# Changes to a nanobody against an Aphanomyces astaci chromo domain-containing protein

A tryptophan stands out at the binding site on this target, a chromo domain-containing protein from Aphanomyces astaci. It is the site's only aromatic residue, and it sits on a strand in a surface that also offers aliphatic side chains, a lysine and acidic loops.

Target sequence: MLKVKSIAGHKLVPDVKDFMLEVLWEGFEDIESSWEPLQKLMHECPAVVKNYVEGAKTASEGDALRKAMKRARAKN

Starting nanobody (VHH) sequence: QVQLVETGGGLVQPGGSLRLSCTASGFNFSGNFMYWVRQAPGKGLEWLSEIMPGSDRSSYADSVKGRFTISRDNAKNTLYLQMNSLQPDDTAVYFCAKLLFGLTSEDIGSAYWGQGTQVTVSS

The predicted pose of the binder on its target:
């Protein structure tokens, strides 16, 4: 996997009650961002995901996002 | 530079069908959610449909559910909207759209847009 620079956003996918995260890639322009499943990112770069989720505590869906992160960690 | 170019609009009779296309460049098309929106004369933008990155999963506004189908061809960087059973109230400029990066679902208020394609449903 390319090296993750940071997470720029999140979106809930209602049918599976899981999140996708918007990834900014190290060495690429921000417009080349792409969306990746939270569970994949927790497997491959958990520290970046944890940092984003903790910063989003007060955002809409912040509690749901934290719970989704904990579920993804338990499966790894 | 992000470019989105809509084509396929035109004049059609009530009950007719059209297929819109949107060619995209300047961003990772297959890795992004894509949208169709429209703007009828004298109205604001109406969100119509969303398609997920890398999948067939999609959603629709109630006003078009069952009549419109969003799809994508990631190899051609092209988004489609199949519109069936068109009615005069479907008359609008249709745009494909990509969200700006760094927005959450609560912060959606802007997007990259194409210049649009006119659809007119009239006898």
């Amino acid at each position: 996997m390319l090296k993750v620079k940071s997470i720029a956003g999140h979106k809930l996918v209602p049918d599976v009650k899981d999140f996708m995260l918007e990834v900014l890639w190290e060495g690429f322009e921000d417009i080349e961002s792409s969306w990746e499943p939270l569970q994949k990112l927790m497997h491959e770069c958990p520290a970046v995901v944890k940092n984003y989720v903790e910063g989003a505590k007060t955002a809409s869906e912040g509690d749901a996002l934290r719970k989704a992160m904990k579920r993804a960690r338990a499966k790894n | 530079q992000v470019q989105l170019v809509e084509t396929g609009g035109g004049l059609v009779q009530p009950g007719g069908s059209l297929r819109l296309s949107c060619t995209a460049s300047g961003f990772n098309f297959s890795g992004n959610f894509m949208y169709w929106v429209r703007q009828a004369p004298g109205k604001g933008l109406e969100w119509l449909s969303e398609i997920m990155p890398g999948s067939d999963r999609s959603s629709y506004a109630d006003s078009v559910k069952g009549r419109f189908t969003i799809s994508r061809d990631n190899a051609k960087n092209t988004l489609y909207l199949q519109m069936n059973s068109l009615q005069p109230d479907d008359t609008a400029v249709y745009f494909c759209a990509k969200l700006l990066f760094g927005l959450t679902s609560e912060d959606i208020g802007s997007a990259y847009w194409g210049q649009g394609t006119q659809v007119t449903v009239s006898s």

Residues are numbered sequentially along each chain, without an antibody numbering scheme. Nothing here is measured in a lab: every structure and outcome is a computed prediction.

In the starting model, the binder's CDR1 lies against target K11, M20, S33 and W35. CDR2 meets target K11, V13, D15 and M20, while CDR3 reaches target H10, E22, D30, I31 and E61. Each variant is made from, and compared with, the best design so far, called the parent sequence.

1. Given G31Y in CDR1, the variant is expected to fall short of the parent sequence in binding the target. Binder G31 makes a backbone-to-backbone hydrogen bond with target W35, and with tyrosine there the binder cannot be placed reliably. Such a bond brings two main chains close together, which may leave little room for a ring. Glycine stays.

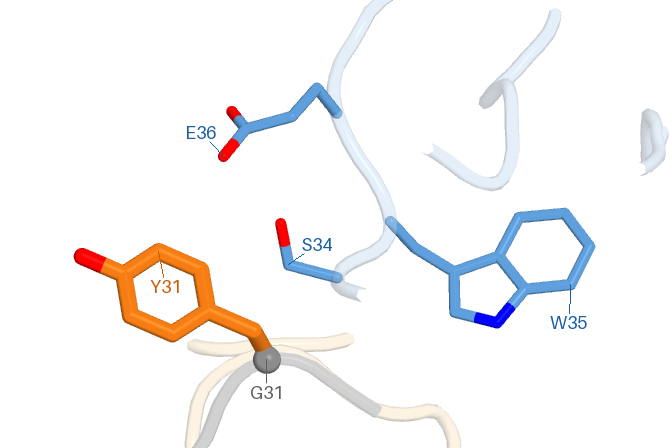
G31Y near target S34, W35 and E36, with the old side chain in gray, the new one in orange and target residues in blue. Each close-up shows one of several predicted models, with close polar atoms joined by dashes; some don't hold up in repeat predictions, and the text doesn't count them.

2. F33R, applied to CDR1, yields a much looser predicted binder. Binder F33 rests against target K11, M20 and W35, whereas the arginine variant has no dependable binding pose. A phenyl ring suits the nonpolar parts of those three side chains, and arginine probably gives up that fit while bringing a positive charge near the lysine.

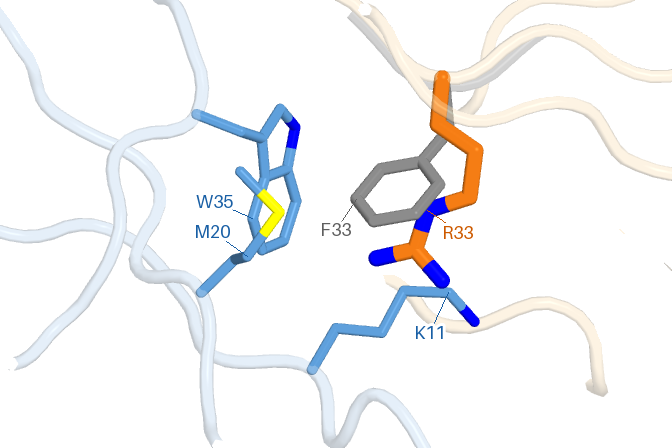
F33R laid onto the earlier design's pose, with target K11, M20 and W35.

3. For N32D in CDR1, the computed binding verdict is strongly unfavorable. Binder N32 hydrogen-bonds to the backbone of target S33, and with aspartate the model finds no convincing complex. The two side chains are nearly the same shape, so the likely cost is the added negative charge or the loss of the amide's hydrogen-bond donor.

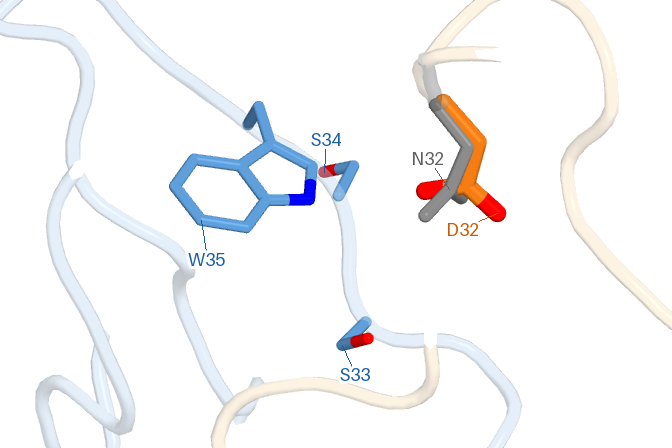
N32D laid onto the earlier design's pose, with target S33, S34 and W35.

4. Once N32H is made, binding is expected to decrease relative to the parent sequence. Histidine replaces the amide that bonds to the backbone of target S33, and the binder's placement becomes uncertain. Since histidine can also donate a hydrogen bond, a donor alone seems insufficient here, and shape may matter too.

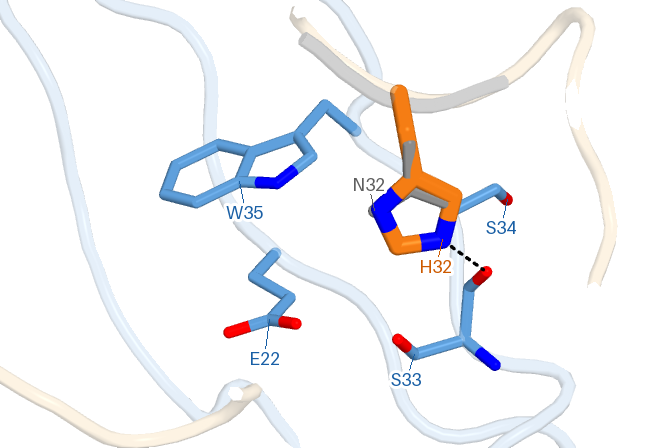
N32H with target E22, S33, S34 and W35.

5. Assessed for binding, the F101V variant is predicted to hold the target far more strongly than the parent sequence does. In CDR3, binder F101 leans on target D30, while valine reaches both D30 and I31. The compact, branched side chain probably settles against this target loop more easily than the large ring. F101V is carried forward into the parent sequence.

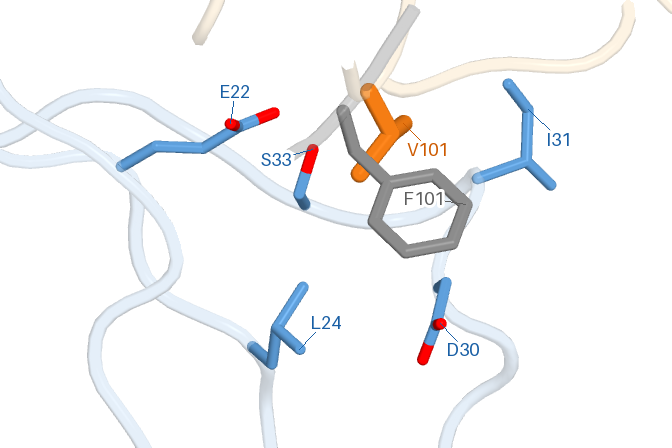
F101V with target E22, L24, D30, I31 and S33.

6. Given N32Q, the variant is expected to roughly equal the parent sequence in binding. Glutamine keeps the hydrogen bond to the backbone of target S33 and adds another to the same serine. Retaining a neutral amide may be why it is tolerated, although the extra bond brings no clear gain. The parent keeps N32.

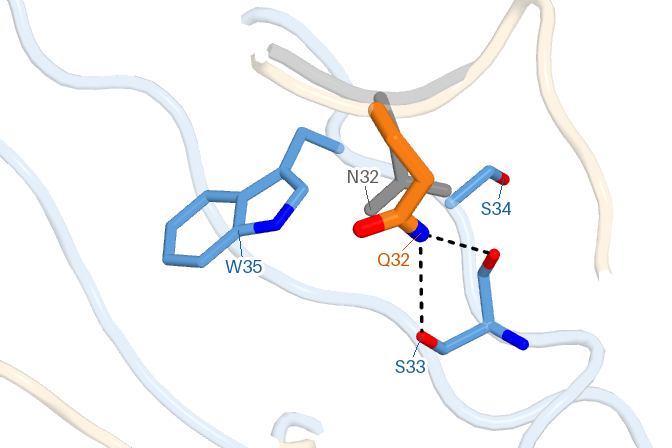
N32Q with target S33, S34 and W35.

7. F27N, applied to CDR1, yields a far looser binder in the prediction. Binder F27 only grazes target I31 and E32, yet with asparagine, which makes no lasting contact, the pose shifts. Binder V2 gains contact with target E32, binder N28 with target S34, and binder K98 bonds to the backbone of target I31. Meanwhile, binder N32 loses its bond to target S33, and binder V101 leaves target I31. The phenylalanine may support the shape of CDR1 from within.

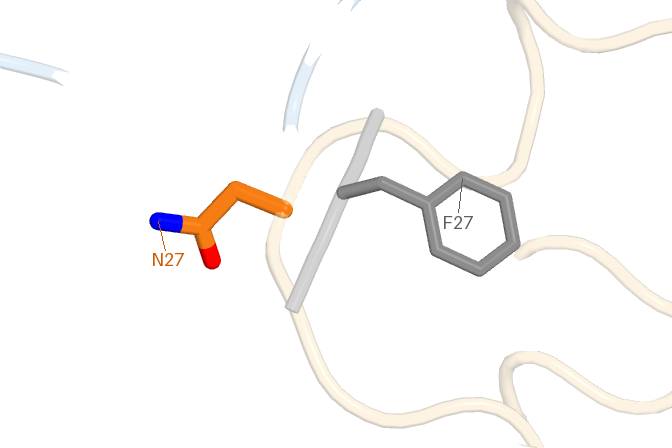
F27N, with the old binder laid onto the new pose and no target residue close enough to draw.

8. For N28D in CDR1, the predicted binding verdict is neutral. Both residues merely brush the target stretch from I31 to S34, which suggests a peripheral position with room for a charge. Elsewhere, binder N32 gains a hydrogen bond to target W35 without evident benefit. The change is not kept.

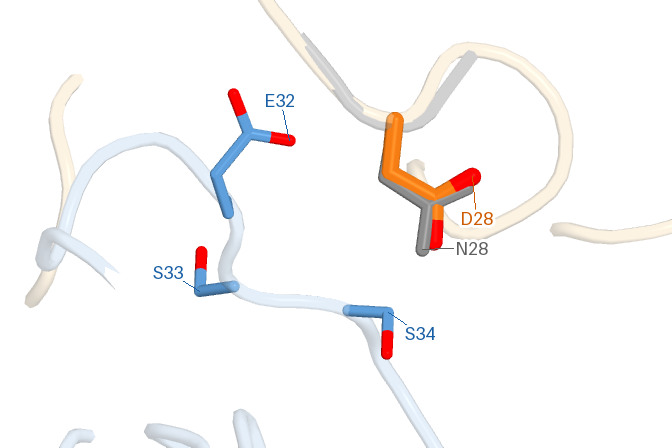
N28D with target E32, S33 and S34.

9. Once S59D is made in CDR2, binding is expected to stay about level with the parent sequence. Neither serine nor aspartate holds a contact with the target. The new charge is presumably too exposed to water, or too far from target D15, to be strongly repelled. Serine stays.

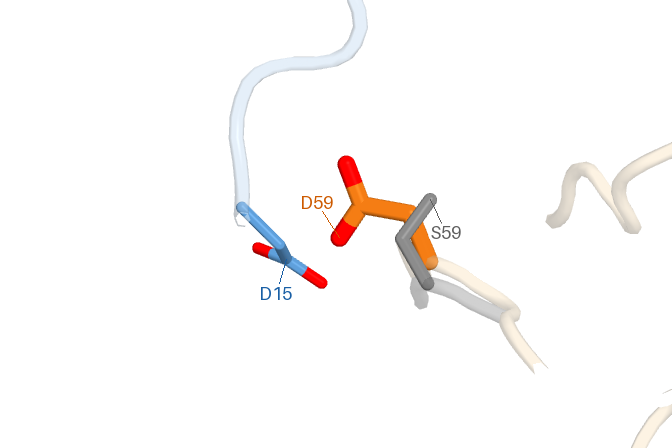
S59D with target D15.

10. When binding is assessed for E50S, the variant is predicted to bind much less strongly than the parent sequence. Binder E50, in CDR2, forms a salt bridge with target K11, and with serine no trustworthy pose emerges. Serine is short and uncharged, so losing the charge pair is the likely cause.

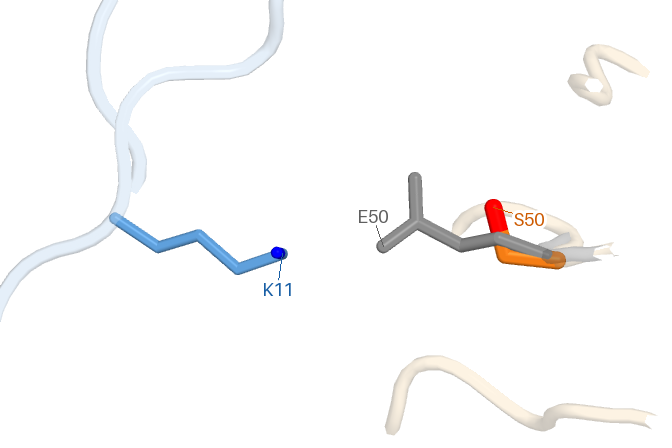
E50S laid onto the earlier design's pose, with target K11.

11. Given S58R in CDR2, the variant is expected to bind about as well as the parent sequence. Neither side chain engages the target consistently, although binder M52 picks up a contact with target M20. A positive charge at this position seems to offer little, even against a site with several acidic residues, and it is not carried forward.

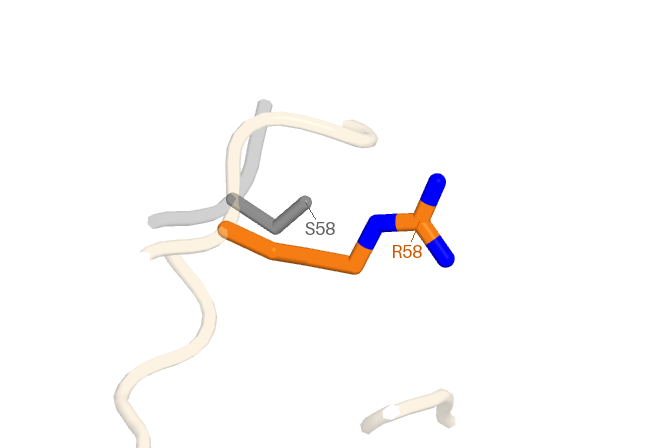
S58R, with no target residue close enough to draw.

12. F33S, applied to this binder, yields a much weaker predicted hold on the target. The ring that lies against target K11, M20 and W35 is gone, and the model cannot dock the variant with confidence. Serine adds no charge, so loss of the ring's nonpolar surface appears to be enough to do the damage.

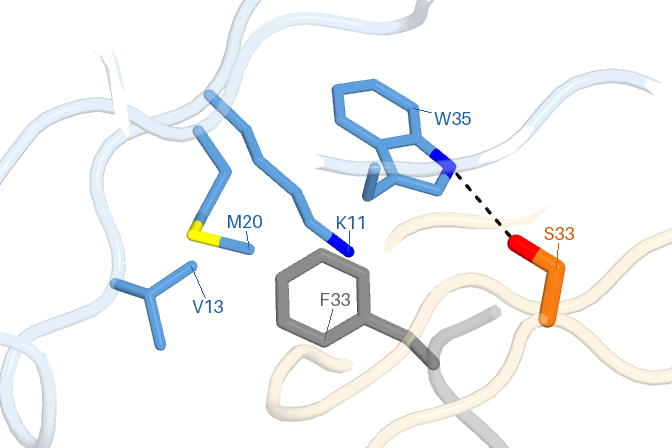
F33S with target K11, V13, M20 and W35.

13. For N28T, the modelled binding verdict is neutral. Asparagine skims target I31 through S34, and threonine skims only I31 through S33. Together with N28D, this suggests that these glancing contacts contribute little. The parent keeps N28.

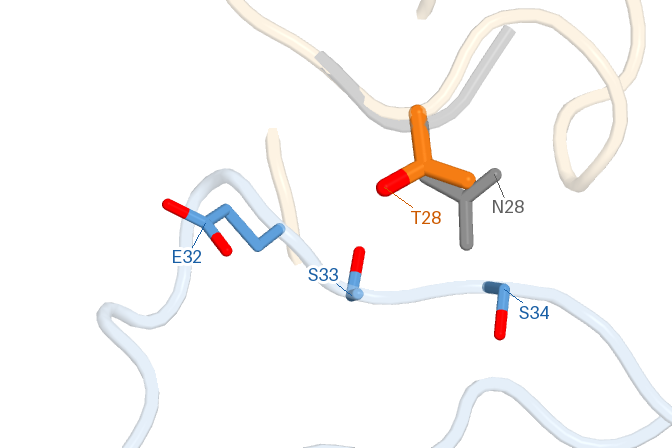
N28T with target E32, S33 and S34.

14. Once F33M is made, binding is expected to drop sharply relative to the parent sequence. In place of phenylalanine's contacts with target K11, M20 and W35, there is again no reliable complex. Methionine is hydrophobic and fairly large, yet it fares poorly like arginine and serine, so this patch probably needs the flat, rigid shape of a ring.

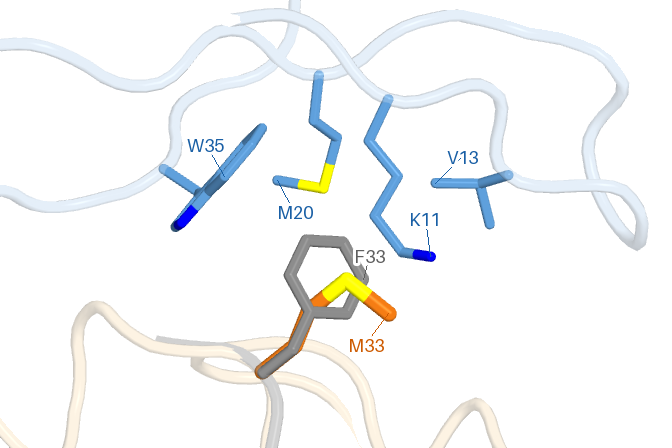
F33M laid onto the earlier design's pose, with target K11, V13, M20 and W35.

15. Assessed for binding, the G31D variant is predicted to be far weaker than the parent sequence. Glycine pairs its backbone with that of target W35, while aspartate leaves the pose unresolved. With two very different replacements both disfavored, the position may depend on glycine's small size or on the backbone angles it can adopt.

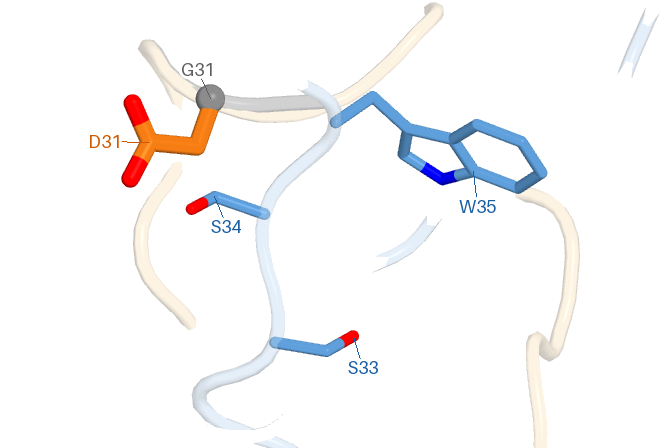
G31D laid onto the earlier design's pose, with target S33, S34 and W35.

16. Given V101I, the variant is expected to roughly match the parent sequence in binding. Valine touches target D30 and I31, whereas isoleucine keeps D30 and trades I31 for target E22 and L24. Either branched aliphatic side chain seems to fit this spot better than phenylalanine does. Valine stays.

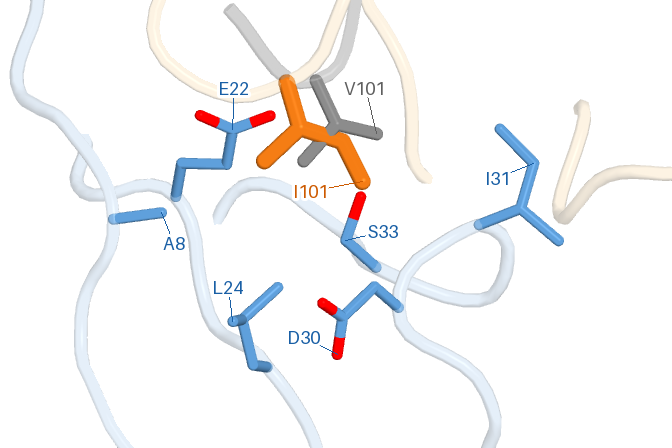
V101I with target A8, E22, L24, D30, I31 and S33.

17. M52Y, applied to CDR2, yields a tighter predicted binder. Both methionine and tyrosine sit against target V13, so the contact partner alone does not explain the gain. A broad, less flexible ring may cover this nonpolar part of the strand more effectively. M52Y joins F101V in the parent sequence.

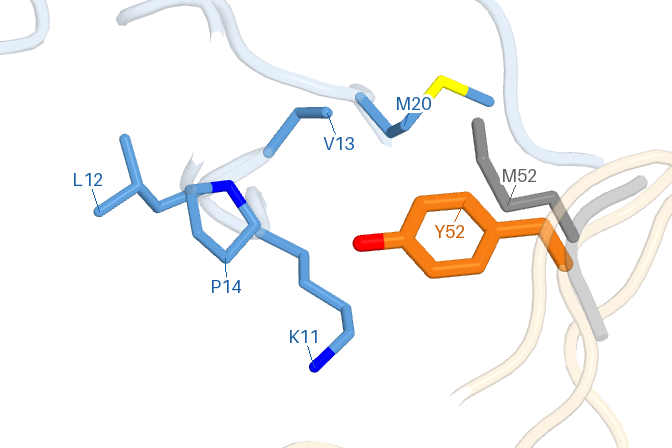
M52Y with target K11, L12, V13, P14 and M20.

18. For N32H, now made in the M52Y/F101V parent sequence, the computed binding verdict is strongly unfavorable. Histidine keeps the bond to the backbone of target S33, adds another to that serine, and presses against target S33 and W35. These richer contacts do not account for the loss. The ring may strain the loop or bury polar atoms poorly, which would fit its earlier result. The parent keeps N32.

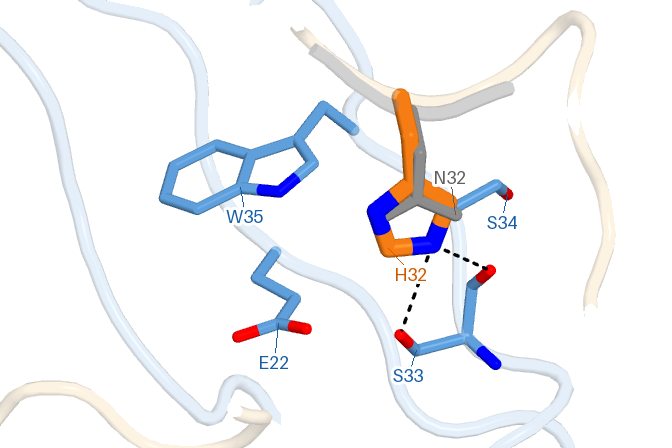
N32H with target E22, S33, S34 and W35.

19. Once L100R is made in CDR3, binding is expected to increase relative to the parent sequence. Leucine has no persistent target contact, arginine only just reaches target E22, and neighboring binder V101 loses its contact with target I31. These contacts explain little, though longer-range attraction to E22 and the target's acidic loop is plausible. L100R is carried forward.

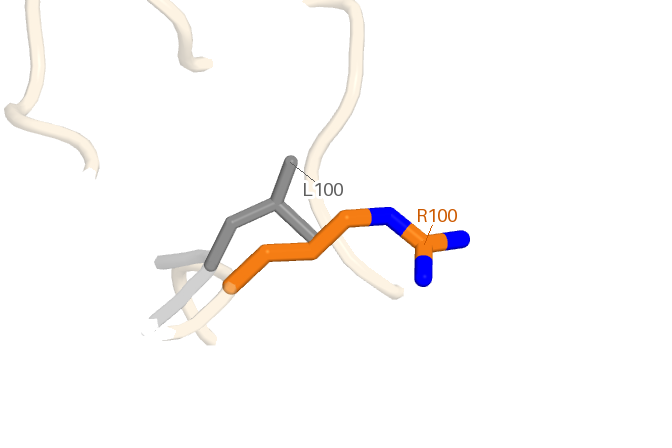
L100R, with no target residue close enough to draw.

The best design overall is M52Y/L100R/F101V. It has a confidently modelled interface and is predicted to bind far better than the starting design.

Final sequence: QVQLVETGGGLVQPGGSLRLSCTASGFNFSGNFMYWVRQAPGKGLEWLSEIYPGSDRSSYADSVKGRFTISRDNAKNTLYLQMNSLQPDDTAVYFCAKLRVGLTSEDIGSAYWGQGTQVTVSS

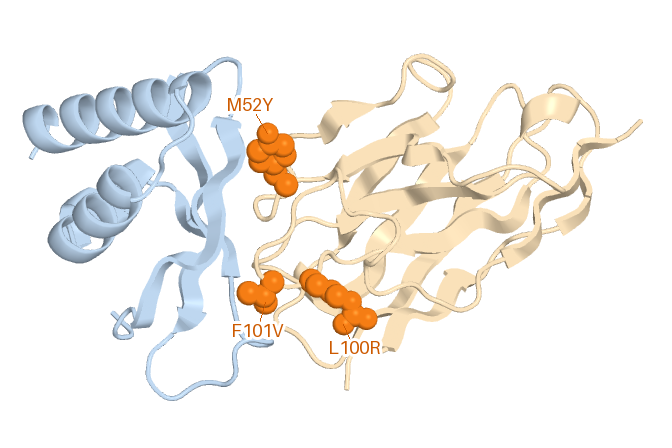
The whole final complex, with the target in pale blue, the binder in pale orange and the side chains that differ from the start as orange spheres.

Against this target, the predictions favor a closely fitted CDR1. Binder position 31 wants glycine, bonded to the backbone of target W35. Position 32 wants a neutral amide, asparagine or glutamine, for the backbone of target S33. Position 33 wants phenylalanine against target K11, M20 and W35. Binder F27 also matters, probably as a support for the loop.

In CDR2, they favor glutamate at binder position 50 to pair with target K11, and tyrosine at 52, which covers target V13 and M20 in the final model. In CDR3, they favor arginine over leucine at binder position 100, and valine or isoleucine at 101 beside target E22 and D30. The remaining contacts are not probed by any variant: binder P53 meets target M20, binder R57 meets target V13 and forms a salt bridge with D15, the backbone of binder G102 bonds to target E22, and binder V2 and Y112 touch target I31.

Binder positions 28, 58 and 59 tolerate the changes tried but gain nothing from them. For predicted binding, the changes to avoid in the binder are a bulky or charged side chain at 31, aspartate or histidine at 32, loss of the ring at 27 or 33, loss of the acid at 50, and phenylalanine at 101.